The target is a universal stress protein from Lactobacillaceae.

Target sequence: MYETILVPVDGSENSKQAVEEAAKLAKQFGSTLQIVSVASDQRYVQYGVTLGQDVMQSFQERAEEILDDARETVEKMGVKVETHFVVGIPKIQIAKELPKKYNASLIVMGKSGVNGISRAILGSTTAYVVRHSTVNVMVIDYPKK

Starting binder sequence: HLTVPEGFRRIIGRALQILAENPDISREEHERRAEEEIMAIFRRLMEQQGLSEALIEMVEDARQLVTALHIHHMRQRAQ

This is the structural model for those sequences.
């Protein structure tokens, strides 16, 4: 029984579908969804790029919109949900830190956030989570036009 | 010889250039034009050094930053 389900989102169609599928499971099991958007201000340092604080504020505002849309979808289905904006390295947070923090026993996530042309390629965060998670992972693949 | 960090910076430079030249561009069209540059850089790096986790991550990071830059640009224009 999955008392708590962790659902990472990034606004992609795959992540939107992951929210819907997680909510269907939660409805069946009486689970609570923990929907998270994880952002890192250090992500681009590897490319020699540092973002200004105003650009990072724009990231957070977009993330909050994504979380609000997801919460609304889940609440319309009658499922308990909490949403969180989290600063950190996404693959580490999703695979290791957040499941422990929220006592989640299942992660439901999209196959990738970006893959119209490279649909055969698993997203880098999803690949890491599948390899390193200590809890079950359900990967959602949603075909794009 | 192009490196992954250099490729990323070229993509972001192009995305910023598009905004400067087209201040009223829609998000969809900005992302579409930036995607052309993303794929050009991806193909070049693929030919030089093959597919890697770093290359996949660069593409994902570039797409995400293009969207954020567009949103930030529109917020600044609304103020």
């Amino acid at each position: 029984m999955y008392e708590t389900i962790l659902v990472p989102v990034d606004g992609s169609e795959n992540s939107k579908q992951a929210v819907e599928e997680a909510a269907k499971l939660a409805k069946q099991f009486g689970s609570t969804l923990q929907i998270v958007s994880v952002a890192s201000d250090q992500r681009y340092v590897q490319y020699g790029v540092t973002l200004g604080q105003d650009v990072m504020q724009s990231f957070q505002e977009r993330a909050e919109e994504i979380l609000d849309d997801a919460r609304e979808t889940v609440e319309k289905m009658g499922v308990k949900v909490e949403t969180h904006f989290v600063v950190g390295i996404p693959k580490i947070q999703i695979a290791k830190e957040l499941p422990k923090k929220y006592n989640a026993s299942l992660i439901v996530m999209g196959k990738s956030g970006v893959n119209g042309i490279s649909r055969a390629i698993l997203g880098s965060t999803t690949a890491y989570v599948v390899r390193h998670s200590t809890v079950n992972v359900m990967v959602i693949d949603y075909p794009k036009k | 010889h192009l490196t992954v960090p250099e490729g990323f910076r070229r993509i972001i430079g192009r995305a910023l250039q598009i905004l400067a030249e087209n201040p009223d561009i829609s998000r969809e069209e900005h992302e579409r034009r930036a995607e052309e540059e993303i794929m050009a850089i991806f193909r070049r790096l693929m030919e030089q050094q093959g597919l890697s986790e770093a290359l996949i991550e660069m593409v994902e990071d570039a797409r995400q930053l293009v969207t954020a830059l567009h949103i930030h640009h529109m917020r600044q224009r609304a103020q």

All structures and binding effects described here come from prediction, and none from measurement.

The first candidate mutates the binder's aspartate 61 to arginine. Computed for this mutation: much weaker binding to the target. In the parent, the best design so far, Asp61 on helix 3 forms a salt bridge with target Arg43, hydrogen-bonds to Tyr47 and rests against Tyr44. The mutant has no reliable pose, but a long cation beside the target's arginine plausibly brings repulsion and crowding. The parent stays.

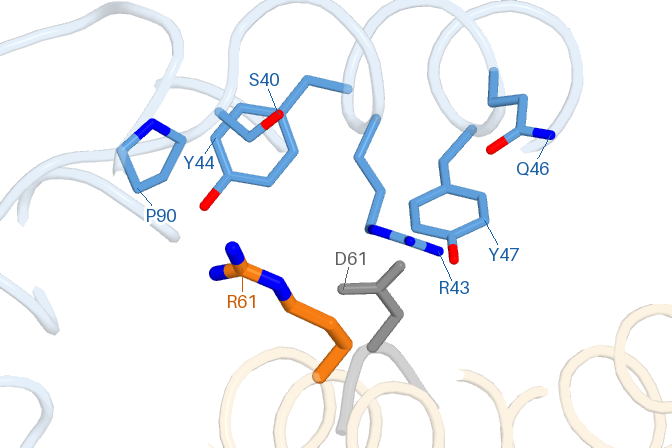
Aspartate 61 to arginine near target Arg43, Tyr44 and Tyr47, with the old side chain gray, the new one orange and target residues blue. Dashes in these pictures mark polar contacts in a single prediction; the discussion ignores those that don't recur across predictions.

The predicted outcome of isoleucine 56 to proline is a large loss of binding. Ile56, early in helix 3, lies against target Ile121, whereas proline finds no lasting partner. The binder's Glu60 also loses its hydrogen bonds to target Ser124, suggesting that the disturbance spreads beyond one hydrophobic contact. The mutation is dropped.

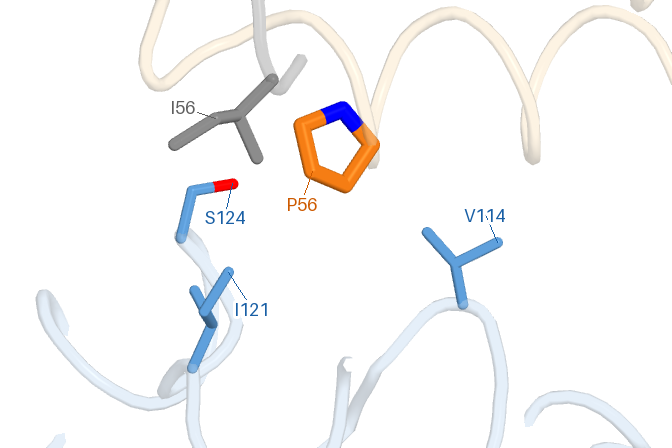
Isoleucine 56 to proline, with target Val114, Ile121 and Ser124.

For the candidate combining isoleucine 56 to serine, aspartate 61 to tryptophan and isoleucine 71 to tryptophan, predicted affinity falls. Ser56 only grazes target Ile121. Trp61 still meets target Arg43, Tyr44 and Tyr47, but without aspartate's polar bonds. Trp71, further along helix 3, extends its reach from target Arg62 to Ser58, Glu61 and Glu65. The three effects cannot be separated, and none of the mutations is kept.

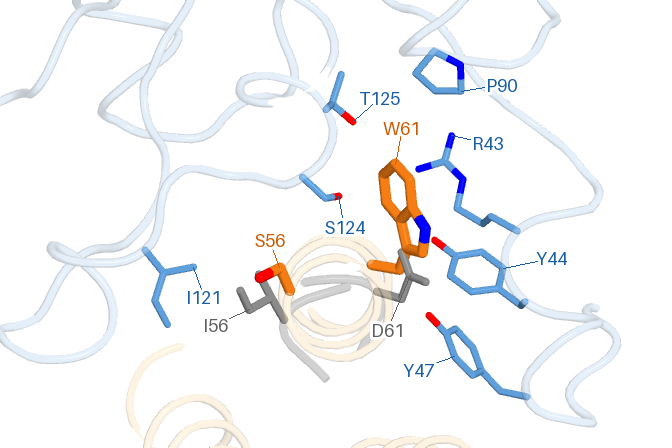
Aspartate 61 to tryptophan and isoleucine 56 to serine, with target Arg43, Tyr44, Tyr47 and Ile121.

Computed for isoleucine 71 to methionine: essentially unaltered binding. The flexible methionine retains the contact with target Arg62 and adds Glu61, while the binder's His72 loses hydrogen bonds to target Asp54 and Ser58. These changes may offset one another, and Ile71 stays.

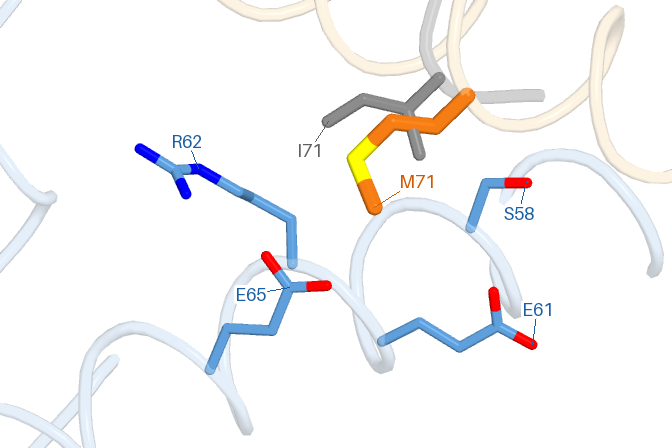
Isoleucine 71 to methionine, with target Ser58, Glu61, Arg62 and Glu65.

The predicted outcome of threonine 67 to proline is a gain in binding. Thr67, in helix 3, has no persistent target contact, but the proline ring sits against target Arg62. The binder's Val59 and Ala68 also pick up target Val114 and Ser58, respectively, although His72 gives up hydrogen bonding to Asp54. Proline usually strains a helix, so the benefit may come from a local adjustment that seats this one better. This candidate becomes the parent.

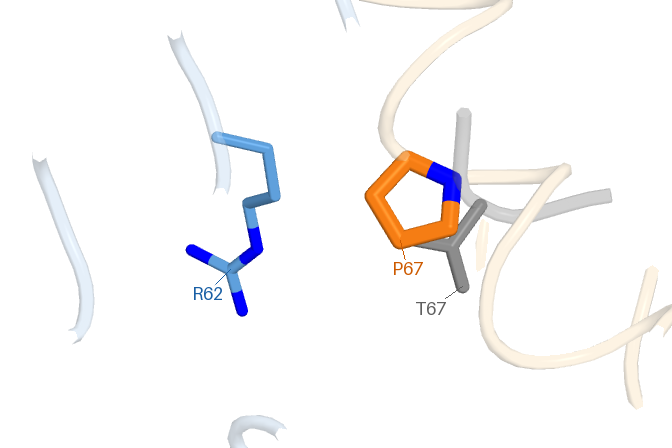
Threonine 67 to proline, with target Arg62.

For the arginine 63 to leucine variant, predicted affinity falls sharply. From helix 3, Arg63 lies along target Val114 and hydrogen-bonds to the backbone of Gly113 and Asn115. Leucine cannot donate those bonds, which may leave this target loop unanchored, though the mutant's pose is too uncertain to tell. Arg63 is retained.

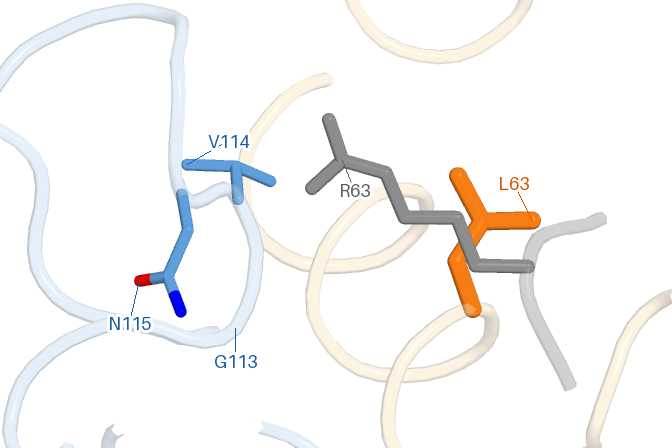
Arginine 63 to leucine, overlaid on the parent's pose, with target Gly113, Val114 and Asn115.

Computed for alanine 20 to glutamate: about the same binding. Neither side chain at this helix 1 position makes steady contact with the target, so the new charge probably has nothing to act on. The parent is unchanged.

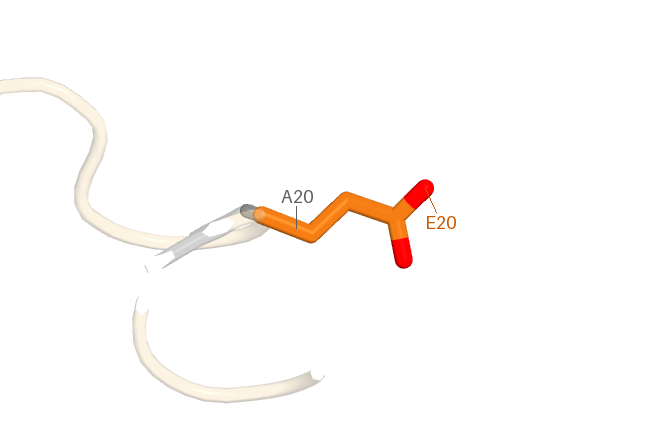
Alanine 20 to glutamate, with no target residue near enough to draw.

The predicted outcome of phenylalanine 8 to valine, isoleucine 56 to methionine and arginine 75 to glutamine together is a large loss of binding. Phe8, on helix 1, spans target Tyr44, Tyr47 and Val49, while valine reaches only Tyr47. Met56 keeps target Ile121 and adds Gly113 and Val114. Gln75, late in helix 3, still hydrogen-bonds to target Ser58, but the salt bridge to Glu61 becomes a hydrogen bond. Losing the ring or the charge could be costly, though neither is tested alone. All three are discarded.

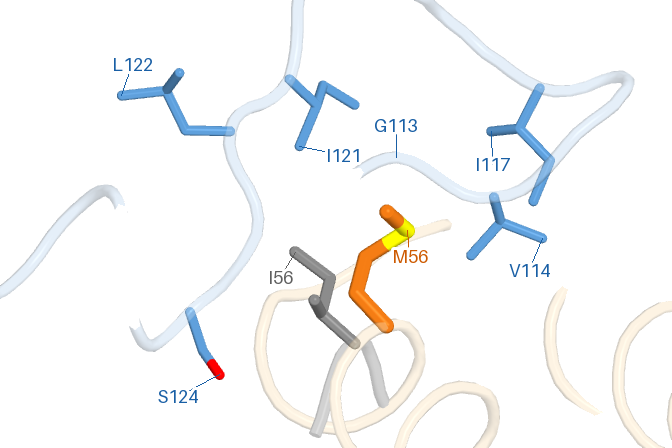
Isoleucine 56 to methionine, with target Gly113, Val114 and Ile121.

For the aspartate 61 to alanine variant, predicted affinity stays level. Alanine gives up the salt bridge to target Arg43, yet fits against Arg43, Tyr44 and Tyr47, and its backbone hydrogen-bonds to Tyr44. The bridge thus appears dispensable, and arginine's earlier penalty more likely reflects added bulk or positive charge. The parent keeps Asp61.

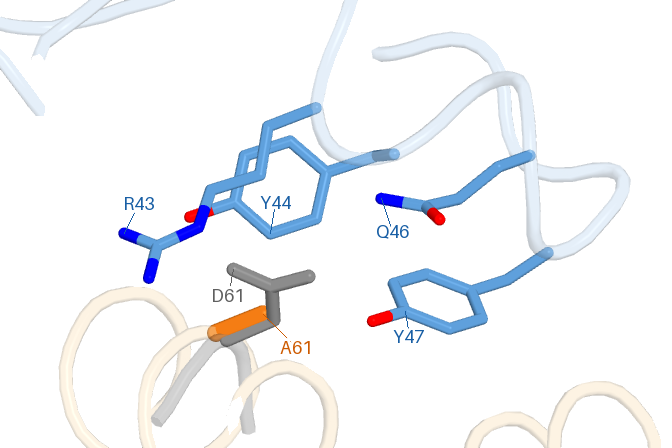
Aspartate 61 to alanine, with target Arg43, Tyr44 and Tyr47.

Computed for alanine 68 to valine: tighter binding. Ala68, on helix 3, already touches target Ser58 and Phe59, and valine holds both while reaching Arg62. Its extra methyl groups probably fill spare room against this target helix, outweighing losses such as the contact between binder Leu65 and target Leu51. Val68 joins Pro67 in the new parent.

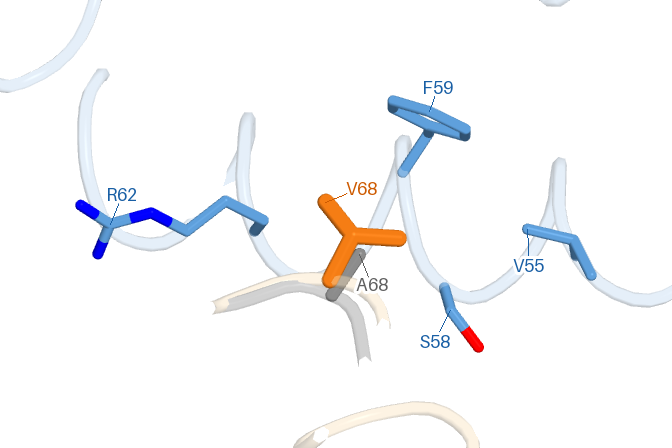
Alanine 68 to valine, with target Val55, Ser58, Phe59 and Arg62.

The predicted outcome of glutamate 37 to alanine is no real change in binding. This helix 2 position has no stable target contact before or after, so its charge seems unimportant here. The parent stays.

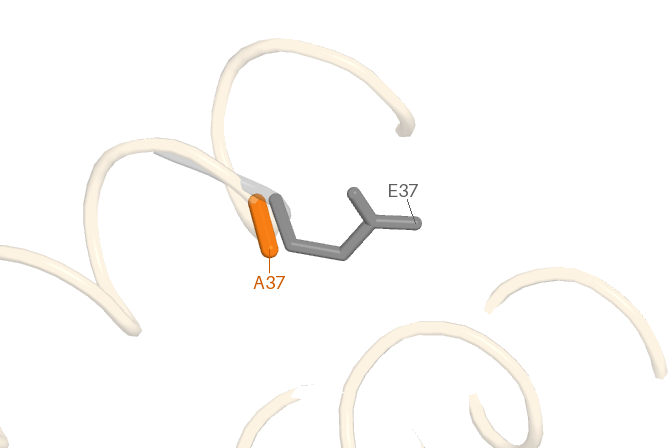
Glutamate 37 to alanine, with no target residue close by.

For the candidate with asparagine 22 to histidine, glutamate 60 to valine and leucine 65 to phenylalanine, predicted affinity drops steeply. In the parent, Asn22 sits in a loop without a target partner. On helix 3, Glu60 hydrogen-bonds to target Ser124 beside Gly113 and Gly123, and Leu65 contacts target Tyr44 and Phe59. Valine may be a poor match for that polar site, but no dependable pose emerges and no single mutation can be blamed. The set is rejected.

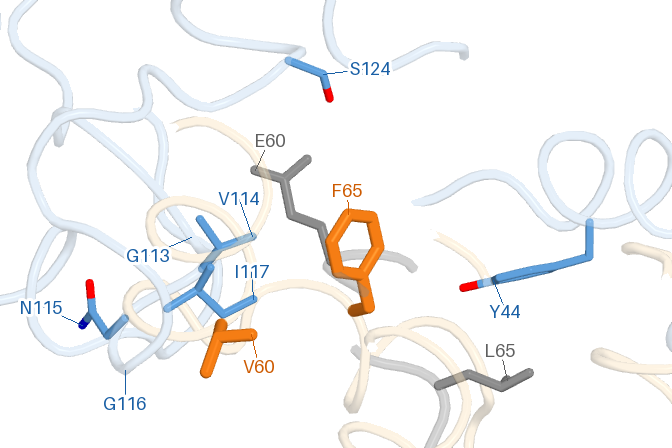
Leucine 65 to phenylalanine and glutamate 60 to valine, overlaid on the parent's pose, with target Tyr44, Gly113, Val114 and Ser124.

Computed for histidine 72 to glutamine: little change in binding. His72, on helix 3, leans on target Asp54 and Val55 and hydrogen-bonds to Ser58, whereas glutamine only brushes them. Those contacts evidently contribute little, at least in this parent, which keeps its histidine.

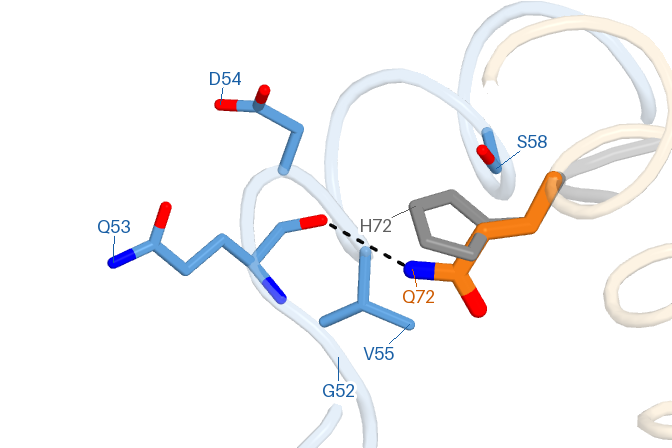
Histidine 72 to glutamine, with target Asp54, Val55 and Ser58.

The predicted outcome of combining phenylalanine 8 to alanine, aspartate 61 to glutamine and arginine 63 to leucine is a large loss of binding. The mutations remove the ring lying on target Tyr44, Tyr47 and Val49, the charge paired with Arg43, and the side chain bonded to the Asn115 backbone. No trustworthy pose results. Leu63 alone was highly damaging in an earlier parent and may suffice to explain this, so the other two cannot be judged. None is carried forward.

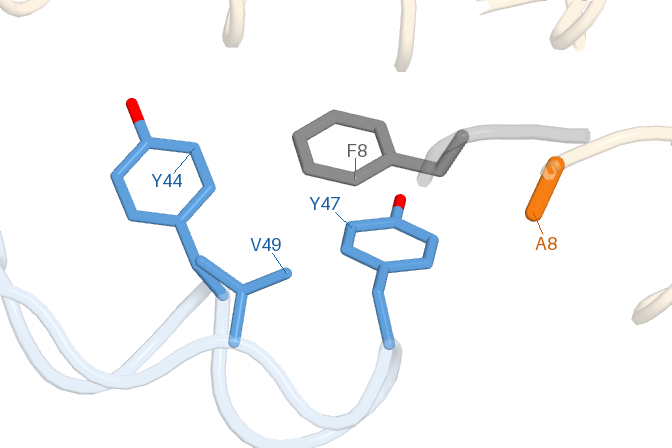
Phenylalanine 8 to alanine, overlaid on the parent's pose, with target Tyr44, Tyr47 and Val49.

For the glutamate 60 to aspartate variant, predicted affinity holds steady. The shorter acid no longer rests on target Gly113 and Gly123, but hydrogen-bonds to both the side chain and backbone of Ser124, which may compensate. Glu60 remains.

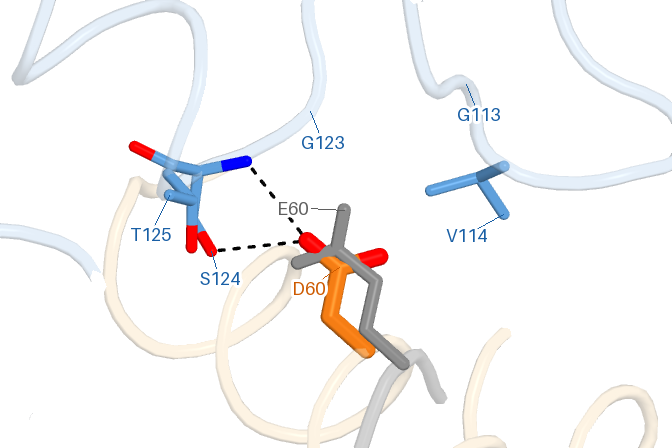
Glutamate 60 to aspartate, with target Gly113, Gly123 and Ser124.

Computed for glutamate 36 to alanine: effectively unaltered binding. Like its neighbor on helix 2, this position does not engage the target with either side chain. The parent is again unchanged.

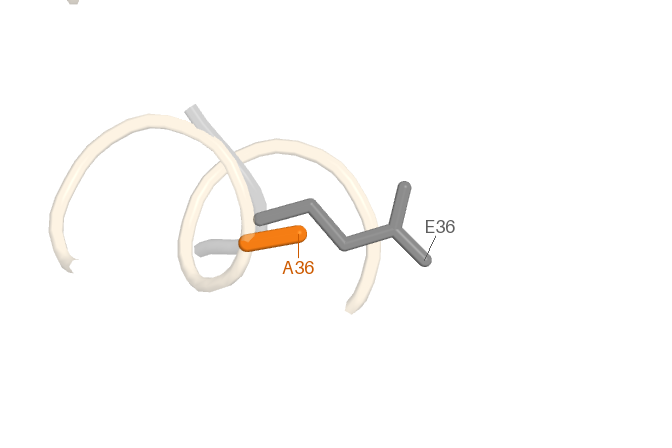
Glutamate 36 to alanine, with no target residue within drawing range.

The predicted outcome of glutamate 37 to alanine, glutamate 60 to lysine and leucine 65 to phenylalanine together is a gain in binding. Ala37 still has no target partner. Lys60 gives up the bond to target Ser124 and only skims Asp10, Ser112 and Thr125, while Phe65 keeps target Phe59 and trades Tyr44 for Tyr47. The binder shifts on the target: Phe8 leaves Tyr44 and Val49 for Arg43, Ile12 meets Tyr47, and Leu16 meets Leu51. Since Ala37 was neutral alone and Phe65 also appeared in a much weaker candidate, the gain may depend on Lys60, or on its pairing with Phe65, but neither is isolated. All three are kept.

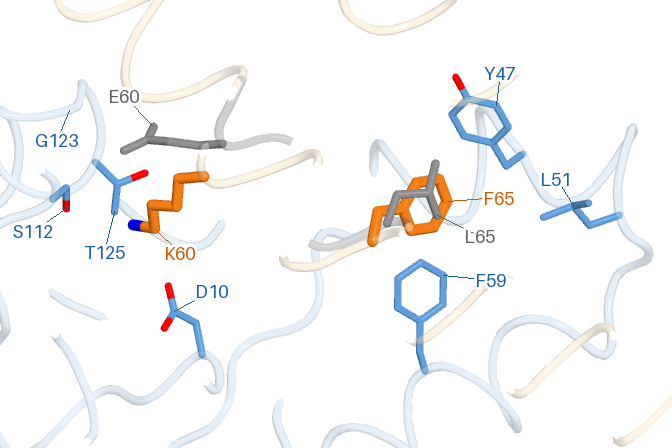
Glutamate 60 to lysine and leucine 65 to phenylalanine, with target Asp10, Tyr47, Phe59, Ser112 and Thr125.

This candidate is the best overall, carrying Ala37, Lys60, Phe65, Pro67 and Val68. It is predicted to bind far better than the starting design, with a confidently modelled interface.

Final binder sequence: HLTVPEGFRRIIGRALQILAENPDISREEHERRAEEAIMAIFRRLMEQQGLSEALIEMVKDARQFVPVLHIHHMRQRAQ

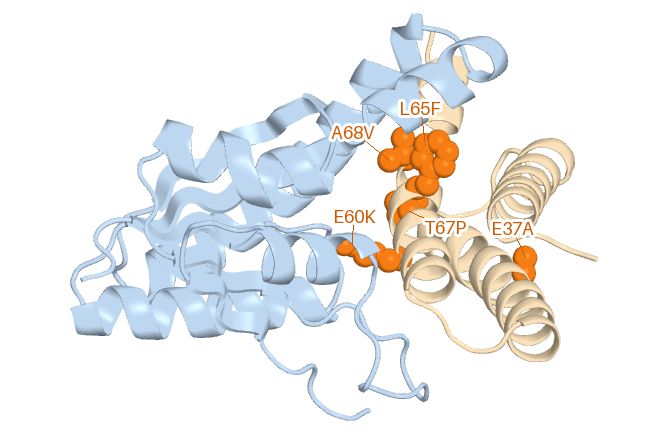
The final complex, with the target pale blue, the binder pale orange and side chains that differ from the start as orange spheres.

The predictions favor a binder whose helix 3 carries most of the interface. The clearest gains come from compact nonpolar side chains, Pro67 against target Arg62 and Val68 against Ser58, Phe59 and Arg62. Binder Phe8 and Phe65 cover target Tyr47, and Ile56 offers a hydrophobic surface to the loop around Val114. The final model also pairs binder Arg27, Glu53, Asp61 and Arg75 with target Glu65, Arg131, Arg43 and Glu61, respectively, though the individual worth of these bridges is unproven.

Position 61 appears to need a small side chain more than a charge. Arginine is preferred over leucine at 63, although its loop contacts do not persist in the shifted pose. Position 60 accepts either acid, or lysine in the company of Phe65. Positions 71 and 72 allow some variation, and the mutations at 20, 36 and 37 make little difference. The predictions argue against proline at 56, arginine at 61 and leucine at 63 and, on the weaker evidence of combined mutations, against shrinking Phe8, neutralizing Arg75 or placing valine at 60.